Researcher: The target is the major pollen allergen Bet v 1-D/H: MVAGVLTQEFTSTVSVDRLWKAGVDDAHNLLPTLLPHIISSIEVLQGSGGPGTLKKFTFTNAETDYKHLTDRVDVYDAPNHIFKHSVIEGGLIGTKLKSYGFEVKVEAAEGGCLIKMKVEYDSIDGGFPTEEEAEKIIGEVVGMTKAVEGHLLANPGAYN

The starting nanobody is: QVQLQESGGGLVQPGGSLRLSCSASGSSFGFAPLGWYRQALGKQRELVANIDILDNIDYIDSVKGRFTISRDNAKNMVYLQMNSLKPEDTAVYFCNAEHWSSSSTSGPRDYWGQGTQVTVSS

The predicted pose of the binder on its target:
């Protein structure tokens, strides 16, 4: 059993509030429109965004090693802008990982925000992930977040 | 480590066409900005074409209307279709991908292939 953590962060001129609304509150609608070449749909199976909310991601192509995953919201802390969710079915569960989840924290910073991203995991095999596989995992998290940021920068009125 | 491999270069007459391909291991092209750069002998490497994660595409002026960047995320490939080639297009062409390291707080890194030579005879 191997427990591990991957982290990344970047700053943005987008406000904390806009990043939170687009990247957390409305992400299930927004991401399939921004990244249709990766994400076909995100279906809310139950809940309204708080803890226990279930969302099913369906991916467009064999870009990933899996066709779908279902996650569960574990923490929704709007006052502190902390959002945590775990994959409970599909994705890397059962093949590579016993468990994994994600955290985003958005902090105010001069001129905008600082976005902190974390992946926590427990591997089935002590050899996973290699450095290359870890870069792929964190790169996908950063890539989705950068897509949301890019949309907000291009559309100053969105999610205001 | 992300590894990029270009192919499709060669010698061509002016007005001809070539299609460059780039494949990756250890990367998910659908989640990263991608580009083609070129470096002529004795010159600095320059951007030719870029496609960002939102599929916005930019070209340098000298190739607009002649070159087309595209990607196939299912095959983890990026392409550069080069039409109406001119002697000025002679260069080594490099595939580029921007990726964020799991072990670094210093921001994104650029990963490069080894390059493929394109020669347009005069």
């Amino acid at each position: 059993m191997v427990a591990g953590v991957l982290t990344q962060e970047f700053t943005s001129t987008v406000s904390v509030d806009r990043l939170w609304k687009a990247g957390v509150d409305d992400a299930h609608n927004l991401l399939p429109t921004l990244l249709p070449h990766i994400i076909s749909s995100i279906e809310v199976l139950q809940g309204s965004g708080g803890p226990g909310t279930l969302k099913k991601f369906t991916f467009t192509n064999a870009e990933t090693d899996y066709k779908h995953l279902t996650d569960r919201v574990d923490v929704y802390d709007a006052p502190n802008h902390i959002f945590k969710h775990s994959v409970i079915e599909g994705g890397l569960i059962g093949t590579k990982l016993k468990s994994y989840g994600f955290e985003v924290k958005v902090e105010a910073a001069e001129g905008g925000c600082l976005i902190k991203m974390k992946v926590e995991y427990d591997s089935i095999d002590g050899g996973f992930p290699t450095e290359e596989e870890a870069e792929k995992i964190i790169g996908e998290v950063v890539g989705m977040t950068k897509a949301v940021e890019g949309h907000l920068l291009a559309n100053p009125g969105a999610y205001n | 480590q992300v590894q990029l491999q270009e192919s499709g270069g060669g010698l061509v007459q002016p007005g001809g066409s070539l299609r460059l391909s780039c494949s990756a291991s250890g990367s998910s092209f659908g989640f990263a900005p991608l580009g083609w750069y070129r470096q002529a002998l004795g010159k600095q490497r320059e951007l030719v074409a870029n496609i960002d994660i939102l599929d916005n595409i930019d070209y340098i002026d000298s190739v607009k209307g002649r070159f087309t960047i595209s990607r196939d995320n299912a095959k983890n490939m990026v392409y550069l279709q080069m039409n109406s080639l001119k002697p000025e297009d002679t260069a080594v062409y490099f595939c580029n991908a921007e990726h964020w390291s799991s072990s670094s707080t210093s921001g994104p890194r650029d990963y490069w292939g080894q390059g493929t030579q394109v020669t347009v005879s005069s």

Modeller: The structures and binding effects here are all predictions from modelled interfaces, not measurements.

Researcher: Numbering each chain sequentially, the first candidate is Ser27Tyr/Leu54Val/His99Tyr. Leu54 in CDR2 rests against target Leu34, Ala147 and Gly150. Ser27 in CDR1 and His99 in CDR3 have no stable contacts.

Modeller: It comes out ahead in the prediction and becomes the reference. Val54 keeps leucine's partners, Tyr99 grazes target Glu135, and Tyr27 finds no lasting partner. Binder Thr105 gains target Gln8, while Ile53 loses target Leu35 and Ala147. Compact valine may suit the helix surface at alanine and glycine, but its effect isn't isolated.

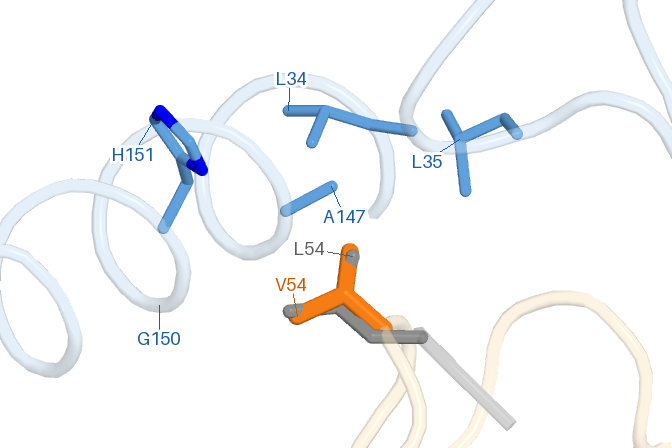
Leu54Val near target Leu34, Ala147 and Gly150, with the old side chain gray, the new one orange and target residues blue. Dashes in these pictures mark polar contacts in a single prediction; the description keeps to bonds found in a majority of the models.

Researcher: What about Phe31Leu/Ile53Asn? Phe31 in CDR1 lies against target Ile38, Glu140, Gly143 and Met144, and Ile53 in CDR2 against Gly143.

Modeller: The prediction puts it far behind, with no reliable placement on the target. Shrinking one hydrophobic side chain and making another polar could weaken the packing around target Gly143.

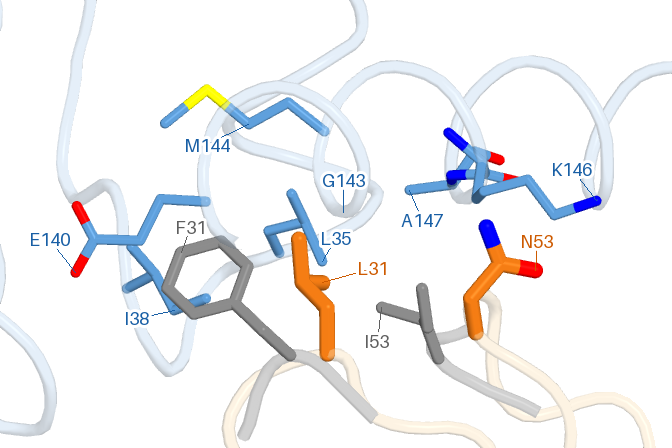
Phe31Leu/Ile53Asn overlaid on the reference pose, near target Ile38, Gly143 and Met144.

Researcher: And Gly30Arg/Ser102Ile? Gly30 in CDR1 makes a backbone hydrogen bond to target His37, and Ser102 in CDR3 touches target Ala134 and Glu135.

Modeller: This comes out behind in the prediction. Arg30 forms a salt bridge with target Glu140, touches Ile38 and hydrogen-bonds to the Glu63 backbone. Ile102 adds target Glu131. However, target His37 loses its hydrogen bonds to both position 30 and framework Asn73, which may cost more than the new contacts return.

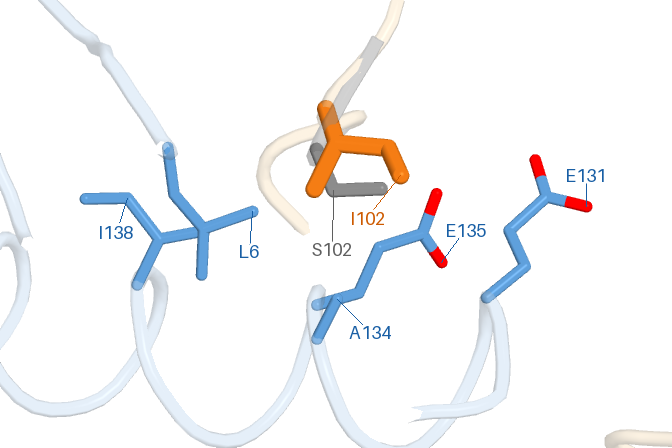
Ser102Ile beside target Glu131, Ala134 and Glu135.

Researcher: Next is Ser28Asn/Ile53Asn. Ser28 in CDR1 only brushes target Glu63, and Ile53 sits on target Gly143.

Modeller: It falls far behind in the prediction, although Asn28 settles against target Glu63, and Asn53 hydrogen-bonds to the target's Gly143 backbone and touches Ala147. Burying an amide means stripping away its water, and that bond may not repay the cost.

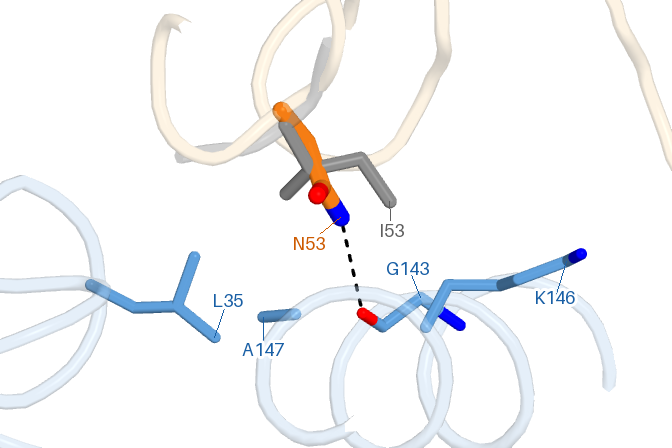
Ile53Asn near target Gly143, Lys146 and Ala147.

Researcher: How does Ser28Asn/Phe31Leu/Ile53Asn fare? Ser28 grazes target Glu63, while Phe31 and Ile53 cover the patch around target Gly143.

Modeller: It comes out far behind in the prediction. Asn28 skims target Ile38 and Asn61, and Asn53 again bonds to the Gly143 backbone. Leu31 holds target Ile38 and Glu140 but loses Gly143 and Met144. Every candidate with Asn53 has trailed badly, which casts suspicion on polarity there.

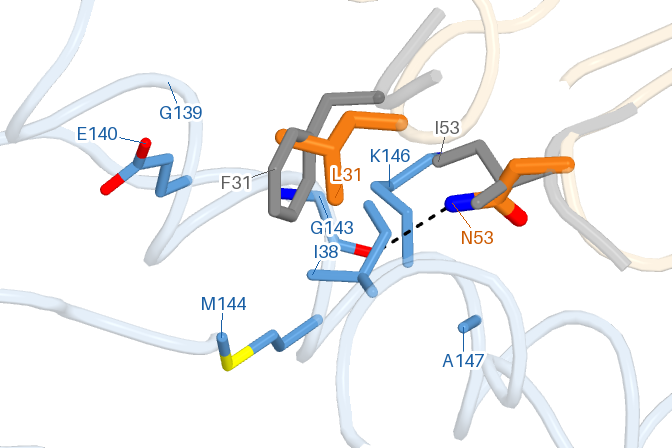
Phe31Leu and Ile53Asn among target Ile38, Glu140, Gly143 and Ala147.

Researcher: Consider Ser28Asn/Val54Phe/Asn56Asp. Ser28 barely reaches target Glu63, Val54 meets target Leu34, Ala147 and Gly150, and Asn56 in CDR2 hydrogen-bonds to the Gly150 backbone.

Modeller: That lands far behind in the prediction, without a dependable pose. Phenylalanine may crowd the helix, and aspartate's side chain cannot donate a hydrogen bond as asparagine's can. Either could contribute.

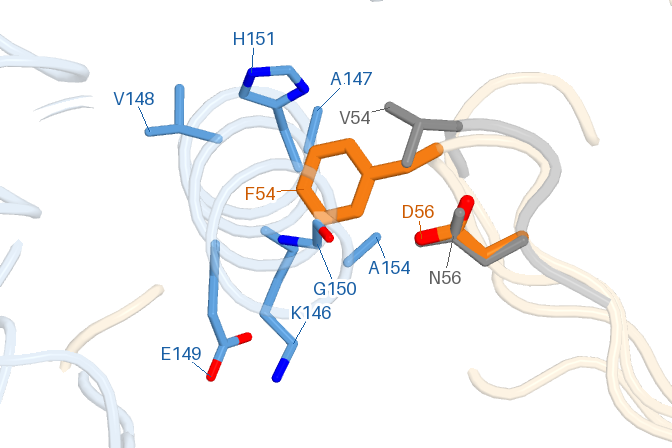
Val54Phe/Asn56Asp overlaid on the reference pose, near target Ala147, Gly150 and His151.

Researcher: What of Asp52Ser/Tyr99Asn? Asp52 in CDR2 lightly touches target Gly150, and Tyr99 lightly touches target Glu135.

Modeller: The prediction leaves it far behind, and its position on the target is uncertain. Such faint contacts don't explain that, though either residue might help shape its own loop.

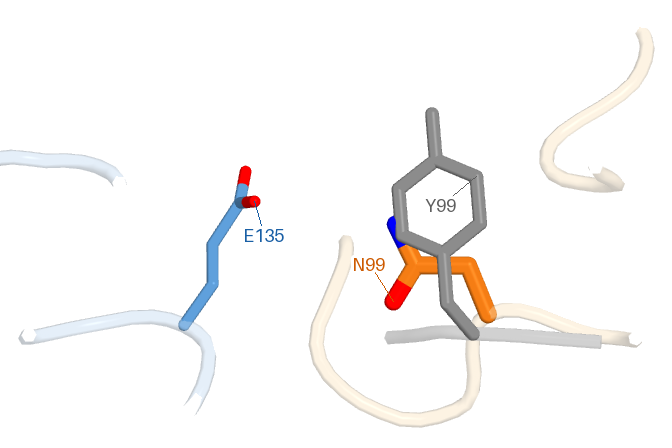
Tyr99Asn overlaid on the reference pose, beside target Glu135.

Researcher: Then Val54Ile/Thr105Tyr? Val54 contacts target Leu34, Ala147 and Gly150, and Thr105 in CDR3 leans on target Gln8.

Modeller: It comes out behind in the prediction. Ile54 keeps valine's partners and adds target His151, but Tyr105 only skims Gln8. The larger side chains may fit less well, though their effects can't be separated.

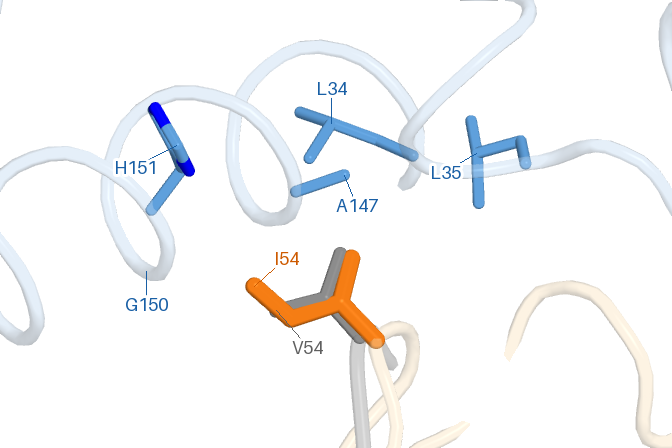
Val54Ile near target Leu34, Ala147, Gly150 and His151.

Researcher: Now take Ser28Asn/Phe31Leu. Ser28 brushes target Glu63, and Phe31 rests on target Ile38, Glu140, Gly143 and Met144.

Modeller: This pair comes out ahead in the prediction and is the new reference. Asn28 has no stable contact, and Leu31 trades target Met144 for Leu35. Binder Ile53 gains target Lys146 and Ala147, while Thr105 loses Gln8. Leucine may let both loops settle better against the helix. The same pair with Ile53Asn added was far behind, so that comparison singles out Asn53 as harmful.

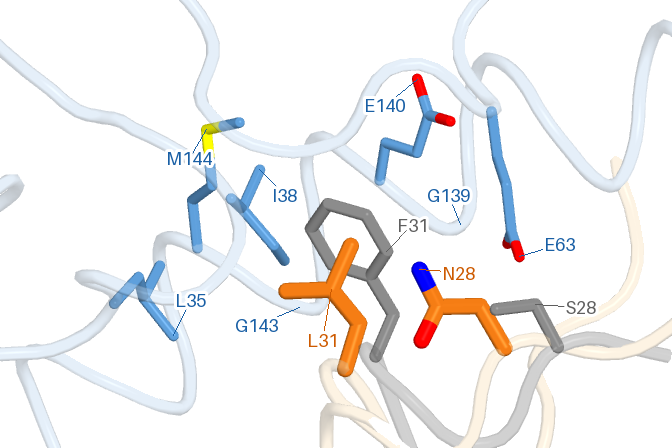
Ser28Asn/Phe31Leu with target Leu35, Ile38, Glu63, Glu140 and Gly143.

Researcher: How about Leu31Asn/Ser104Tyr? Leu31 nestles among target Leu35, Ile38, Glu140 and Gly143, and Ser104 in CDR3 makes a backbone hydrogen bond to target Gln8.

Modeller: It drops far behind in the prediction, with no trustworthy pose. Asparagine probably suits that largely hydrophobic patch poorly, and tyrosine might disturb the loop beside the target's strand.

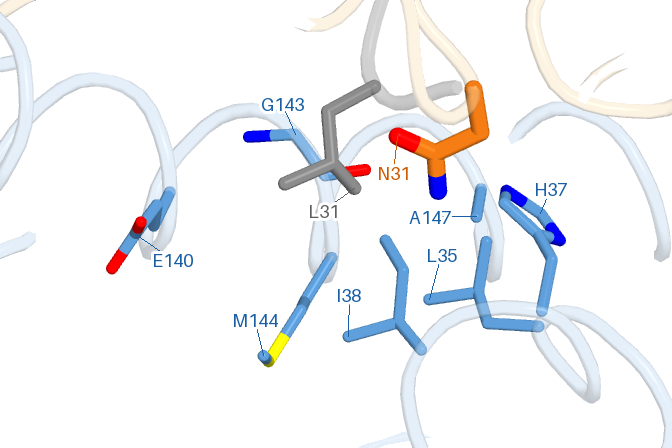
Leu31Asn overlaid on the reference pose, near target Leu35, Ile38 and Met144.

Researcher: And Leu31Phe/Val54Leu? Leu31 occupies the patch at target Leu35 and Ile38, and Val54 the one at Leu34, Ala147 and Gly150.

Modeller: The prediction places it far behind, and no convincing pose emerges. Extra bulk at both sites may hinder the fit. Yet the starting design had both residues and did adopt a pose, so the surrounding sequence probably matters too.

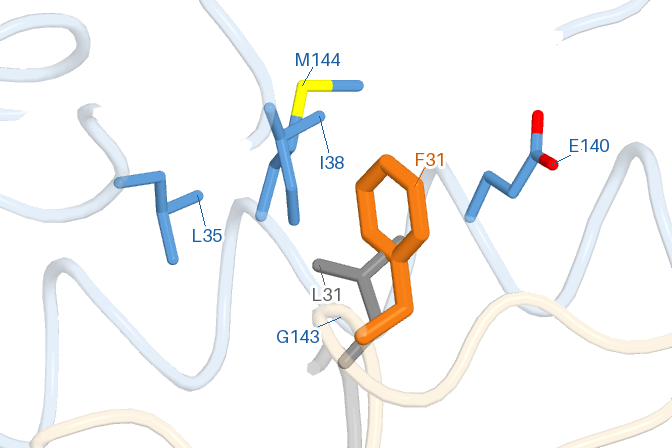
Leu31Phe near target Leu35, Ile38, Glu140 and Met144.

Researcher: What happens with Gly30Arg/Leu31Pro? Gly30 bonds through its backbone to target His37, and Leu31 touches target Leu35, Ile38, Glu140 and Gly143.

Modeller: It comes out far behind in the prediction and cannot be placed reliably. Replacing glycine and introducing proline both restrict the backbone, which may bend CDR1 away from these partners.

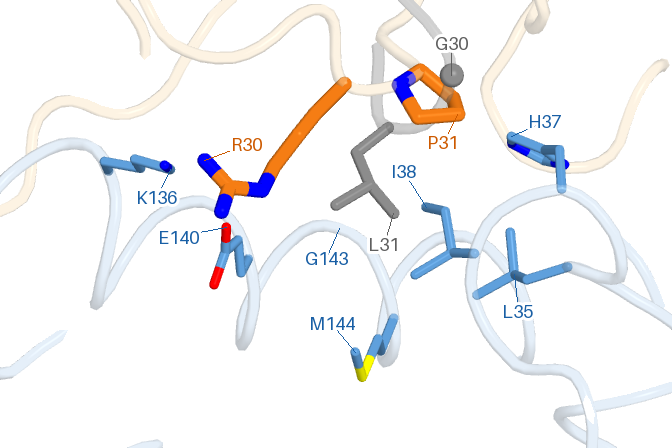
Gly30Arg/Leu31Pro overlaid on the reference pose, near target His37, Ile38 and Glu140.

Researcher: Take Gly30Asp/Val54Leu/Ser103Asn. Gly30 holds target His37, Val54 meets target Leu34, Ala147 and Gly150, and Ser103 in CDR3 has no lasting partner.

Modeller: This is far behind in the prediction, with its pose unresolved. Aspartate could be repelled by target Glu140, or position 30 may simply need glycine's flexibility. Leu54 could also share the blame.

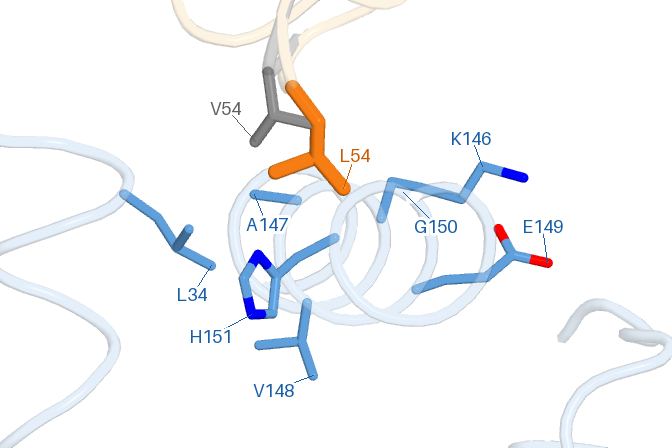
Val54Leu overlaid on the reference pose, near target Leu34, Ala147 and Gly150.

Researcher: What about Asp52Thr/Ser103Val? Asp52 grazes target Gly150, and Ser103 makes no stable contact.

Modeller: In the prediction it comes out far behind. Thr52 loses that light touch, while Val103 gains target Ala134. These contacts don't account for the drop. Both candidates replacing Asp52 trail badly, hinting at a structural role, but each has another substitution.

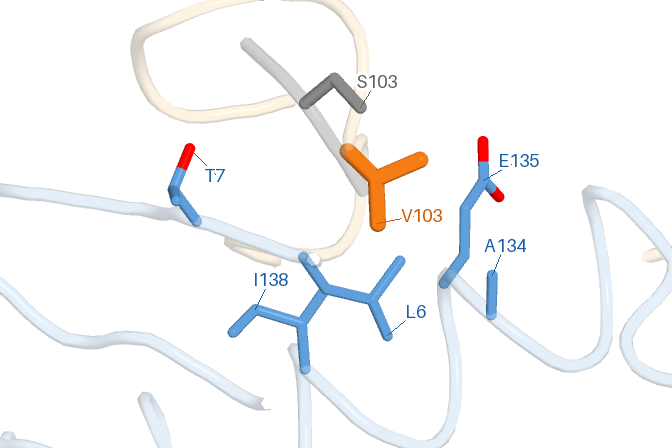
Ser103Val near target Ala134, Glu135 and Ile138.

Researcher: And Ala32Leu/Tyr111Lys? Ala32 in CDR1 has no steady target partner, and Tyr111 in CDR3 just brushes target Glu135.

Modeller: It comes out ahead in the prediction and takes over as the reference. Neither new residue holds a target contact, but binder Tyr27 now hydrogen-bonds to target Glu135 and lies against it and Lys136. The benefit may be indirect, through loop shape or room freed for Tyr27.

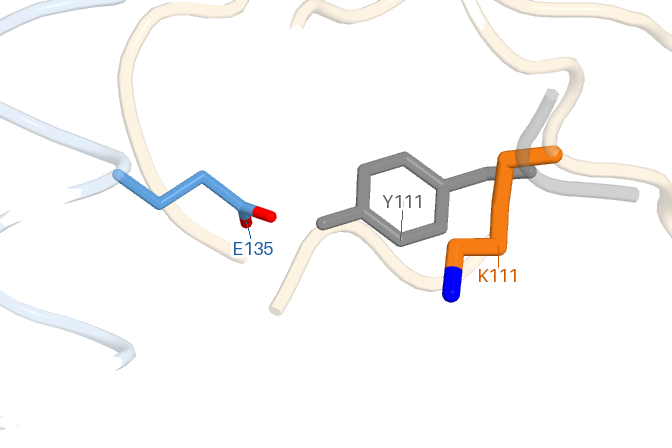
Tyr111Lys beside target Glu135.

Researcher: How does Val54Phe/Trp100Phe/Ser101Ala do? Val54 sits against target Leu34, Ala147 and Gly150. In CDR3, Trp100 covers target Gln8, Phe10 and Val142, and Ser101 makes a backbone hydrogen bond to Gln8.

Modeller: It ends up far behind in the prediction, lacking a credible pose. Phenylalanine may be too bulky at 54 and too small to replace tryptophan between strand and helix. Alanine could in principle keep the backbone bond.

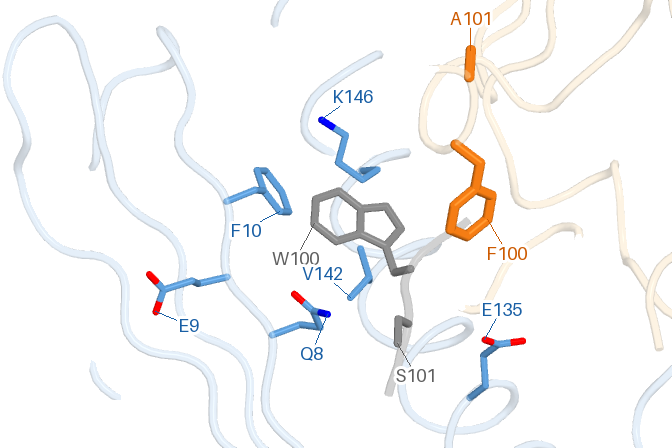
Trp100Phe/Ser101Ala overlaid on the reference pose, near target Gln8, Phe10 and Val142.

Researcher: Which design is best overall?

Modeller: The one carrying Ser27Tyr/Ser28Asn/Phe31Leu/Ala32Leu/Leu54Val/His99Tyr/Tyr111Lys. It comes out far ahead of the start in the prediction, with a confidently modelled interface.

Its sequence is: QVQLQESGGGLVQPGGSLRLSCSASGYNFGLLPLGWYRQALGKQRELVANIDIVDNIDYIDSVKGRFTISRDNAKNMVYLQMNSLKPEDTAVYFCNAEYWSSSSTSGPRDKWGQGTQVTVSS

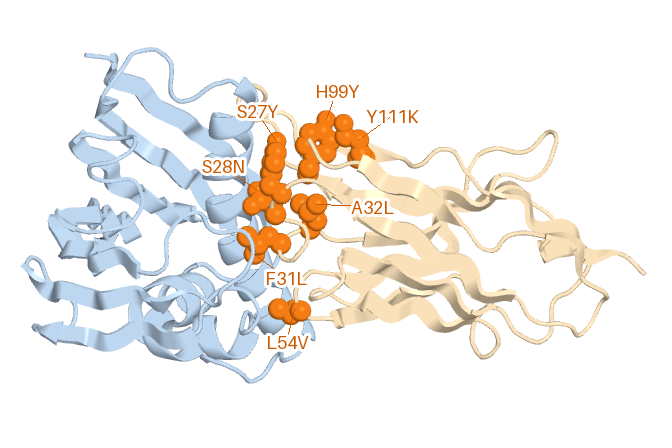
The whole final complex, with the target pale blue, the binder pale orange and side chains that differ from the start as orange spheres.

Researcher: What does this target want from a binder?

Modeller: The predictions favor modestly sized hydrophobic side chains along the target's long helix and the neighboring Leu34 to Ile38 stretch. Binder Leu31 covers target Leu35, Ile38 and Met144, Ile53 lies over Gly143 and Ala147, and Val54 meets Leu34, Ala147 and Gly150. The best design also keeps the large aromatic Trp100 against target Phe10 and Val142.

Hydrogen bonds surround that packing: binder Gly30 to target His37, Tyr27 to Glu135, Asn28 to the Lys136 backbone, Asn56 to the Gly150 backbone, and the Ser101 and Ser104 backbones to Gln8.

The clearest thing to avoid is asparagine at binder position 53, even though it can form a hydrogen bond. More tentatively, since those substitutions came in groups, the predictions disfavor asparagine or proline at 31, anything larger than valine at 54, charge at 30, and replacing Asp52 or Trp100.